# Tuning a nanobody against tubulin-specific chaperone A

The binder covers a mostly helical surface of tubulin-specific chaperone A from Tuberaceae, where hydrophobic patches lie among charged side chains. It is a nanobody, and it approaches mainly through its CDR1 and CDR3 loops.

Target: MDRIQTSAQLLAELTQYQQAYKALAKRIETKLGRHEEDARGVRYTAEQIAYRAEMLKHVLEPMYGELHGLGAKVEKMEREFRDLEAAEALLSLRGGSQ

Starting binder: DVQLVESGGGLVQPGGSLRLSCAASGRYFGYYSMGWFRQAPGKAREFVVAISPNGRTKDAVSLEGRFTISRDNAKNTVYLQINSLRPEDTAVYYCASRLYYLIPLNYSEGIWQYWGQGTLVTVSS

The two are predicted to dock like this:
């Protein structure tokens, strides 16, 4: 993508990634909540407990991997936004615009 | 679904100490990393410290280790111990939480999911 981007354009894109991060986090929370609710009032053997934990881990691991990737993207874009915002402010002071 | 309530703020003298508390409501406290941020008047909110569910911590290097985070998972509570208080520590302190993953804690406030309302700490003689 081209290097010609305003801080406002970058902020809009950053906001979309932040929302995607939070949506995925909510999906993970929902799966954690279902796992806990499905166990409520149930007596499991030690083998059943281990199996349930392994299945939950299998489901969550790729979701957490995706969450980590989104978090890294957001962090990078936040740094880029701060840098661009500062550069734009400096240029505005030099330009003397109203 | 997590609600966070900070307490323990107030007026303290330079060189003093203060302990802030953050009570978390809701289920599954052990799934969350917890952190403290602060915002001085007219400034951007900044990261202070964070702690993972397994007790690993990360603090802002500029704070010179004066801020210590701890958690009590049985009480769903996070603490911030502030030592050697300085006037520049005057700020509203916010508790925040995010889902834990086995990755390094980071400073990005845009991915912290839940925030308290804040508690004011004023450092003056």
């Amino acid at each position: 993508m081209d290097r010609i981007q305003t801080s406002a354009q970058l902020l809009a894109e950053l906001t979309q990634y932040q929302q995607a991060y939070k949506a995925l986090a909510k999906r993970i929370e929902t799966k954690l909540g279902r796992h806990e609710e499905d166990a409520r009032g149930v007596r499991y053997t030690a083998e059943q407990i281990a199996y349930r934990a392994e299945m939950l881990k299998h489901v969550l691991e790729p979701m957490y991997g995706e969450l980590h990737g989104l978090g890294a993207k957001v962090e990078k874009m936040e740094r880029e936004f701060r840098d661009l915002e500062a550069a734009e402010a400096l240029l505005s002071l030099r330009g003397g615009s109203q | 679904d997590v609600q966070l309530v900070e307490s323990g703020g107030g007026l303290v003298q330079p060189g003093g100490s203060l302990r802030l508390s953050c009570a978390a409501s809701g289920r599954y406290f052990g799934y969350y990393s917890m952190g403290w941020f602060r915002q001085a008047p007219g400034k951007a909110r900044e990261f202070v410290v964070a702690i993972s569910p397994n007790g690993r911590t990360k603090d802002a290097v500029s704070l010179e280790g004066r801020f210590t985070i701890s958690r009590d998972n049985a009480k769903n509570t996070v603490y911030l111990q502030i030592n050697s208080l300085r006037p520049e520590d005057t700020a509203v302190y916010y508790c925040a939480s995010r889902l834990y993953y086995l990755i390094p804690l980071n400073y990005s406030e845009g991915i912290w999911q839940y925030w308290g309302q804040g508690t004011l700490v004023t450092v003056s003689s």

All structures and binding effects here are computed, not measured, and may be mistaken. Residues are numbered sequentially along each chain, not by an antibody scheme. Each round mutates the binder that ranks best so far, called the current lead.

## Round 1: Position 28

Once Tyr28 in CDR1 is mutated to Leu, the binder is predicted to bind far more tightly. The tyrosine lies against target Gly33 and Glu36, whereas leucine keeps Gly33 and reaches Glu29 and Leu32. A smaller hydrophobic side chain probably fits this stretch of helix better. The variant becomes the current lead.

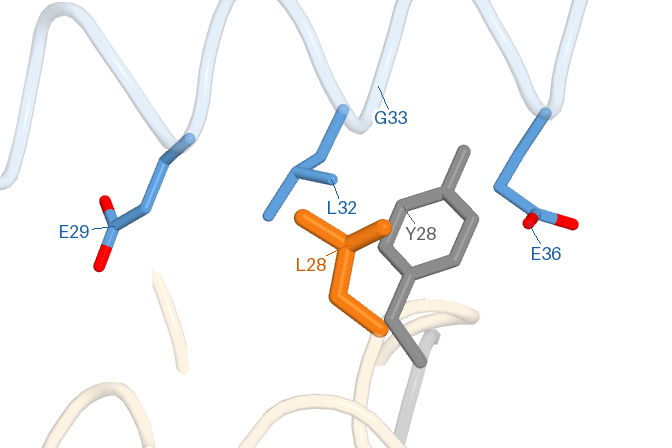
Tyr28 to Leu near target Glu29, Leu32, Gly33 and Glu36, with the old side chain gray, the new orange and the target blue. In every panel, a dashed line is a polar contact in that particular model; the description keeps to bonds found in a majority of the models.

## Round 2: Positions 31 and 101

The variant with Tyr31 to Asn and Tyr101 to Ile is a far weaker predicted binder than the current lead. Tyr31 covers target Leu32 and hydrogen-bonds to Glu36, while Tyr101, in CDR3, rests against target Tyr64 and His68. Without these rings the binder cannot be placed reliably, though either loss could be responsible.

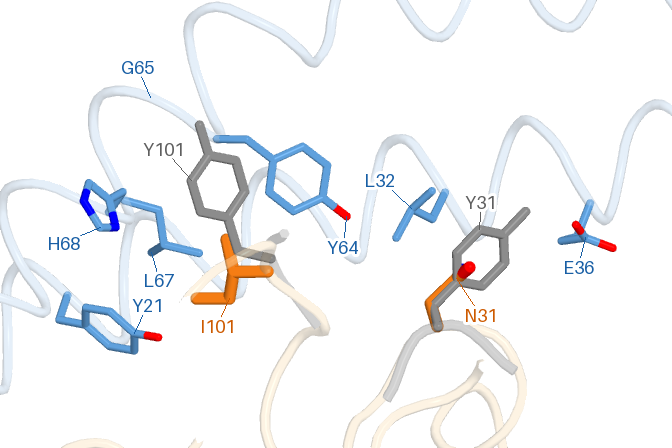
Tyr31 to Asn and Tyr101 to Ile, overlaid on the earlier pose, near target Leu32, Glu36, Tyr64 and His68.

## Round 3: Positions 110 and 111

Mutating Gly110 to Arg and Ile111 to Leu leaves a stronger predicted binder. Glycine offers only a backbone hydrogen bond to target Glu78. Arginine forms a salt bridge there, hydrogen-bonds to Gln18 and lies along Leu14 and Val74. Leu111 keeps isoleucine's contacts with target Tyr21, Gly71 and Val74 and adds Glu75. Either mutation may contribute, and both join the lead.

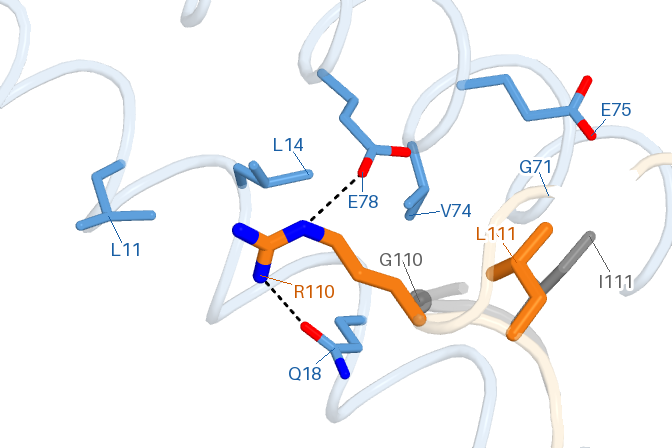
Gly110 to Arg and Ile111 to Leu near target Leu14, Gln18, Val74 and Glu78.

## Round 4: Positions 31, 100 and 108

Once Tyr31 to Leu, Tyr100 to Trp and Ser108 to Ala are introduced, predicted binding falls sharply. No dependable pose emerges. The mutations remove the hydroxyls that bond Tyr31 to target Glu36 and Ser108 to Glu78, and enlarge a residue that only grazes target Tyr64. Their effects cannot be separated.

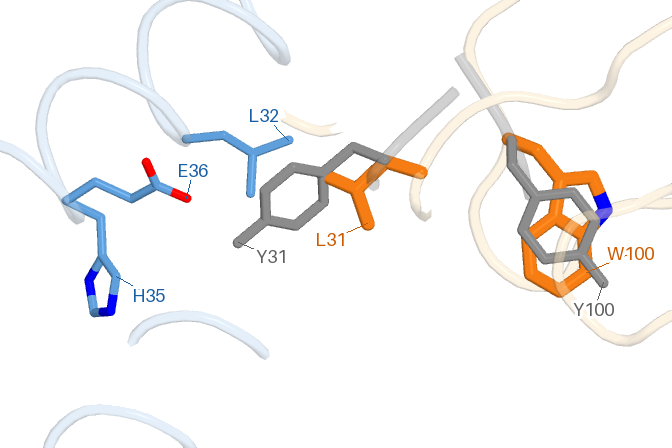
Tyr31 to Leu and Tyr100 to Trp, with target Leu32, His35 and Glu36.

## Round 5: Positions 110 and 114

The variant with Arg110 to Lys and Tyr114 to Ala is expected to bind far more weakly than the lead. Its placement is uncertain. Lysine keeps the charge but lacks arginine's broad hydrogen-bonding group, and alanine cannot reproduce Tyr114's hydrogen bond and packing with target Glu29. Either could matter.

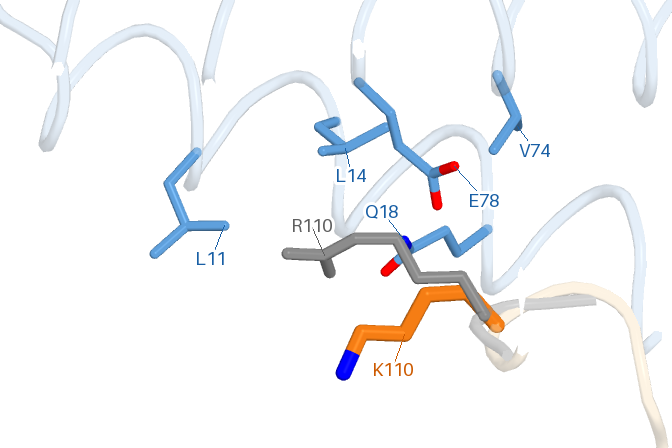
Arg110 to Lys near target Leu14, Gln18, Val74 and Glu78.

## Round 6: Positions 103, 106 and 110

Mutating Ile103 to Gly, Asn106 to Arg and Arg110 to Asn leaves an about equally good predicted binder. Position 103 loses target His68. Asn110 still touches target Gln18 and hydrogen-bonds to Glu78, but gives up the salt bridge and hydrophobic contacts. Arg106 turns a hydrogen bond with target Glu75 into a salt bridge, perhaps offsetting those losses. The lead is unchanged.

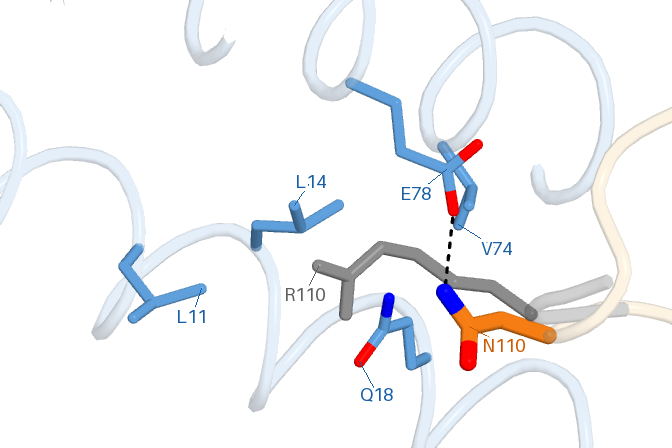
Arg110 to Asn near target Leu14, Gln18, Val74 and Glu78.

## Round 7: Position 99

Once Leu99 in CDR3 becomes Tyr, the modelled binder is far weaker. Leucine nestles among target Ala25, Ile28 and Glu29. Tyrosine keeps Ile28 but otherwise shifts to Leu32, Leu67 and Tyr64, with which it forms a hydrogen bond. Despite these new partners, the ring seems too large for the original site.

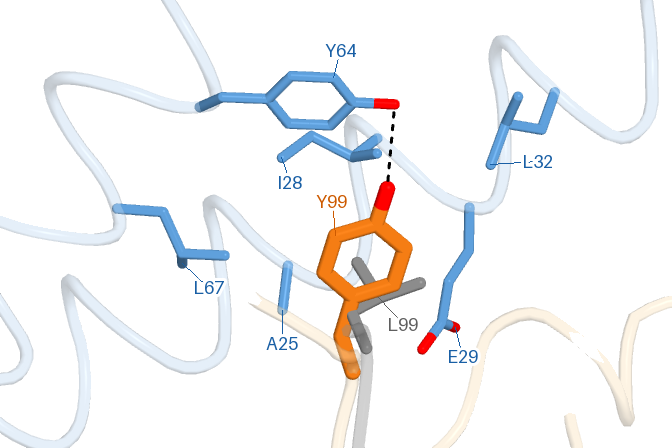
Leu99 to Tyr among target Ala25, Ile28, Glu29, Leu32, Tyr64 and Leu67.

## Round 8: Positions 98, 106 and 107

The variant with Arg98 to Val, Asn106 to Arg and Tyr107 to Thr is a stronger predicted binder than the lead. Val98 gives up a hydrogen bond to target Tyr21. Arg106, however, forms a salt bridge with target Glu75, hydrogen-bonds to His68 and covers Gly71 and Ala72.

Position 107, previously without a stable partner, now makes a backbone hydrogen bond to target Glu75, as does Ser108. The loop appears better seated around this glutamate, although no mutation is isolated. All three are carried forward.

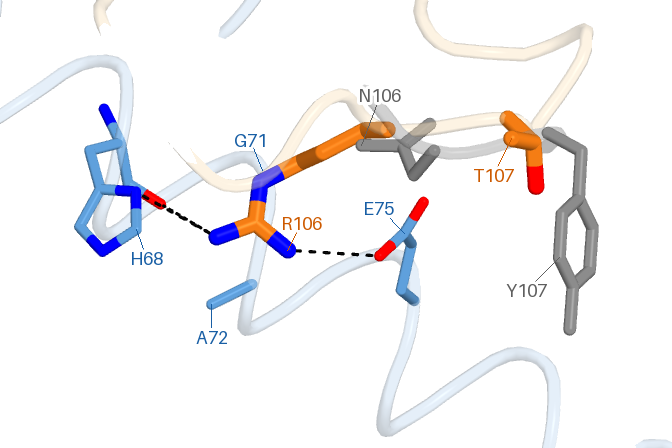
Asn106 to Arg and Tyr107 to Thr near target His68, Gly71, Ala72 and Glu75.

## Round 9: Position 99

Mutating Leu99 to Val leaves predicted binding about the same. Valine still meets target Ala25, Ile28 and Glu29, suggesting that either compact aliphatic residue suits this site. The lead keeps leucine.

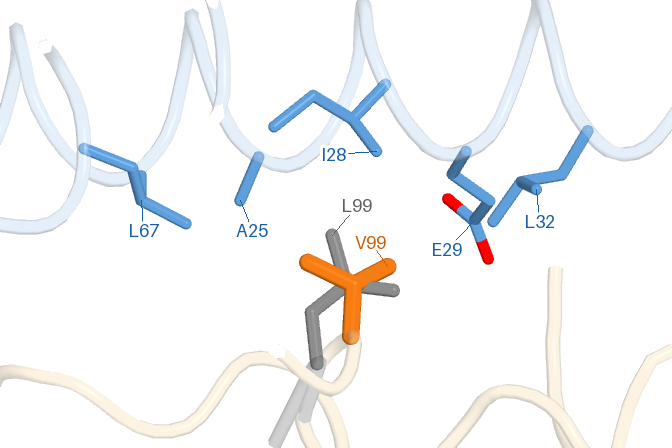
Leu99 to Val near target Ala25, Ile28 and Glu29.

## Round 10: Position 113

Once Gln113 becomes Tyr, the binder is predicted to weaken. Glutamine hydrogen-bonds to target Glu29, while tyrosine instead leans on Tyr21, Lys22 and Ala25. Binder Ser108 also loses target Glu75. The added packing apparently does not repay the lost polar contacts.

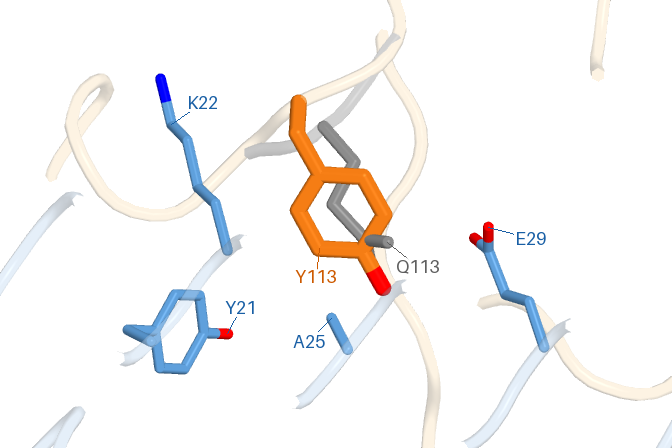
Gln113 to Tyr near target Tyr21, Lys22, Ala25 and Glu29.

## Round 11: Positions 101 and 111

The variant with Tyr101 to Leu and Leu111 to Gly is a far weaker predicted binder. It has no trustworthy pose. One mutation removes the ring against target Tyr64 and His68, and the other removes the side chain covering Tyr21, Gly71 and Val74. Lost packing at either site could explain this.

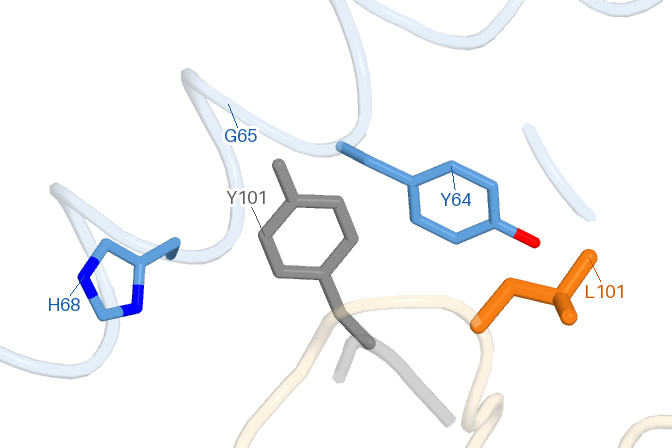
Tyr101 to Leu, overlaid on the earlier pose, near target Tyr64 and His68.

## Round 12: Positions 108 and 114

Mutating Ser108 to Glu and Tyr114 to Ile leaves a much weaker predicted binder. Its position is again unresolved. Glutamate may be repelled by serine's partners, target Glu75 and Glu78, and isoleucine has no hydroxyl to offer target Glu29. Neither explanation is tested alone.

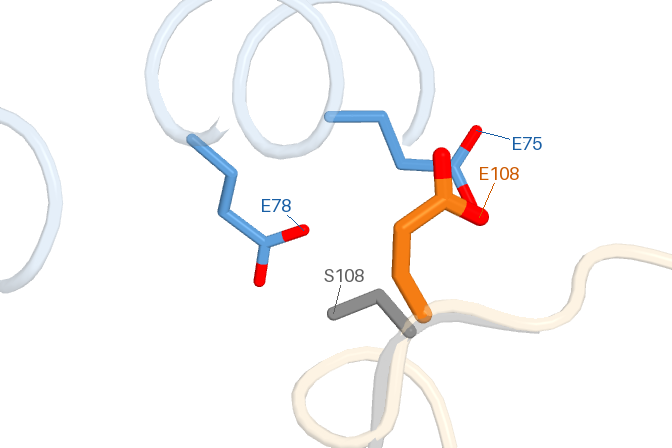
Ser108 to Glu, overlaid on the earlier pose, near target Glu75 and Glu78.

## Round 13: Position 110

Once Arg110 becomes Tyr, the binder is expected to be weaker. Tyrosine touches only target Gln18, giving up Leu14, Val74, the Glu78 salt bridge and the backbone bonds to Gln18 and Lys22. Arginine's reach and charge probably suit this mixed surface better.

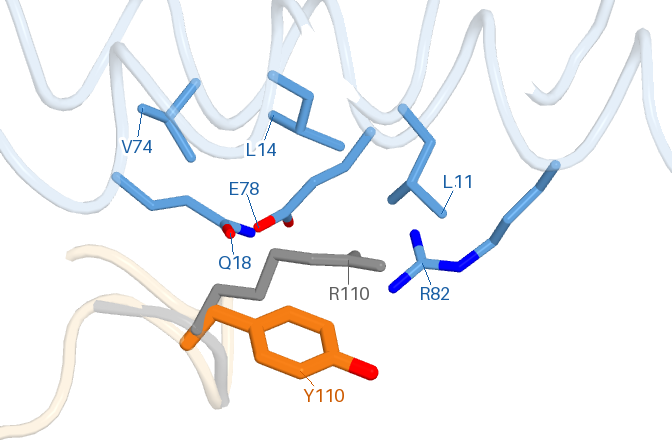
Arg110 to Tyr near target Leu14, Gln18, Val74 and Glu78.

## Round 14: Position 32

The Tyr32 to Phe variant is little different from the lead in predicted binding. This CDR1 ring still rests on target Glu29 but no longer hydrogen-bonds to it, so the hydroxyl appears dispensable. The lead retains tyrosine.

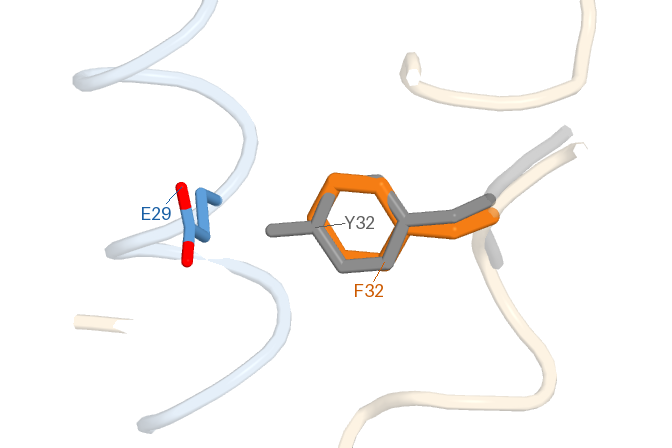
Tyr32 to Phe beside target Glu29.

## Round 15: Positions 100, 101 and 113

Mutating Tyr100 to Ser, Tyr101 to Arg and Gln113 to Tyr leaves a weaker predicted binder. Position 100 loses its faint touch on target Tyr64, and Arg101 keeps Tyr64 but loses His68. Tyr113 again abandons target Glu29, which may be explanation enough given round 10.

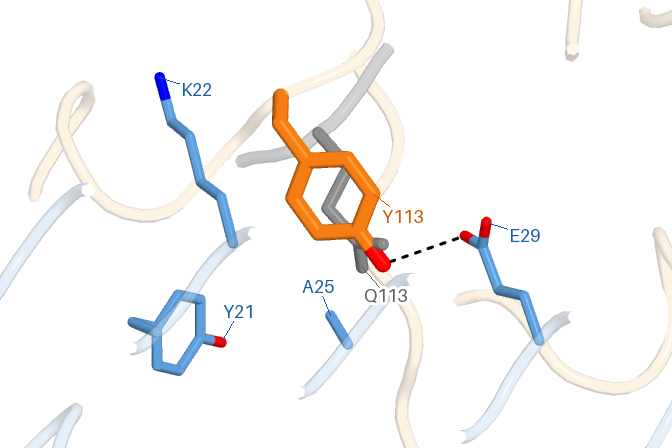
Gln113 to Tyr with target Tyr21, Lys22, Ala25 and Glu29.

## Round 16: Position 99

Once Leu99 to Tyr is introduced into the present lead, predicted binding drops steeply. The ring meets target Ile28 and Leu32 but leaves Ala25 and Glu29. Binder Leu28 loses target Leu32, and Ser108 loses Glu75, suggesting that the bulk unsettles both loops.

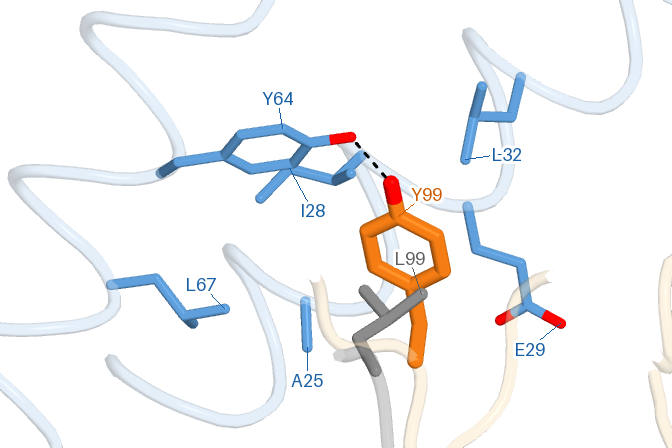
Leu99 to Tyr near target Ala25, Ile28, Glu29 and Leu32.

## Round 17: Positions 99 and 113

The variant with Leu99 to Tyr and Gln113 to Glu is a far weaker predicted binder than the lead. Tyr99 touches only target Leu32, and Glu113 replaces a hydrogen bond to target Glu29 with a nearby like charge. Because Tyr99 alone is so costly, the glutamate's share is unclear.

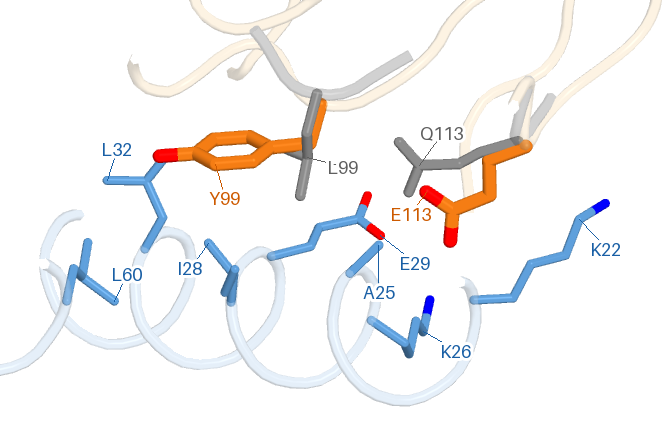
Leu99 to Tyr and Gln113 to Glu near target Ala25, Ile28, Glu29 and Leu32.

## Round 18: Positions 99, 101 and 112

Mutating Leu99 to Val, Tyr101 to Arg and Trp112 to Tyr leaves a comparable predicted binder. Val99 keeps leucine's partners, and Tyr112 preserves the backbone bond to target Lys22. Arg101 holds target Tyr64 but loses His68, which binder Leu102 now touches, perhaps compensating. The lead stands.

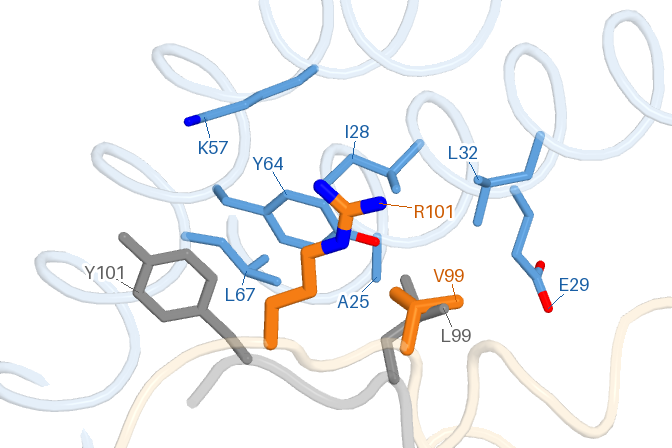
Leu99 to Val and Tyr101 to Arg near target Ala25, Ile28, Glu29 and Tyr64.

## What this target wants from a binder

The best design is the round 8 lead, carrying Leu28, Val98, Arg106, Thr107, Arg110 and Leu111. It is predicted to bind far better than the start, with a confidently modelled interface.

Final binder: DVQLVESGGGLVQPGGSLRLSCAASGRLFGYYSMGWFRQAPGKAREFVVAISPNGRTKDAVSLEGRFTISRDNAKNTVYLQINSLRPEDTAVYYCASVLYYLIPLRTSERLWQYWGQGTLVTVSS

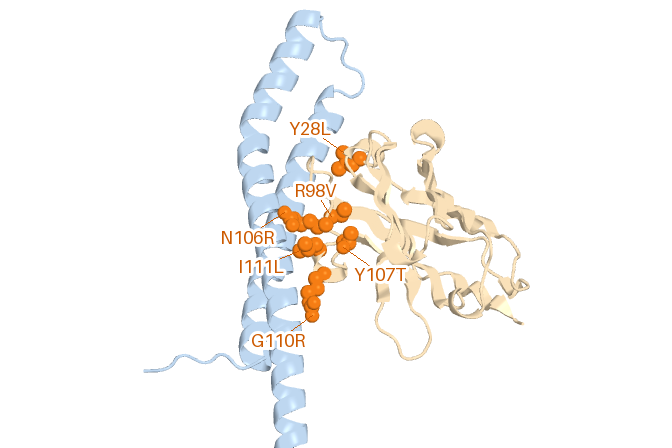
The final complex, with the target pale blue, the binder pale orange and side chains that differ from the start as orange spheres.

The predictions favor compact hydrophobic side chains along the target helix from Ala25 to Gly33: leucine at binder position 28, and leucine or valine at 99. Leu111 covers a further patch at target Tyr21 and Val74.

They also favor positive or hydrogen-bonding partners for the target's glutamates. Arg106 and Arg110 pair with Glu75 and Glu78, supported by Ser108, and Gln113 bonds to Glu29. Tyr31 against target Glu36 and Tyr114 against Glu29 look worth keeping, although they are only ever replaced alongside other residues. Binder position 32 tolerates phenylalanine, and 101 can take arginine in at least one combination.

The models argue most clearly against tyrosine at 99, and also against it at 110 and 113. More tentatively, they discourage acidic residues at 108 and 113, and stripping the side chain from 111.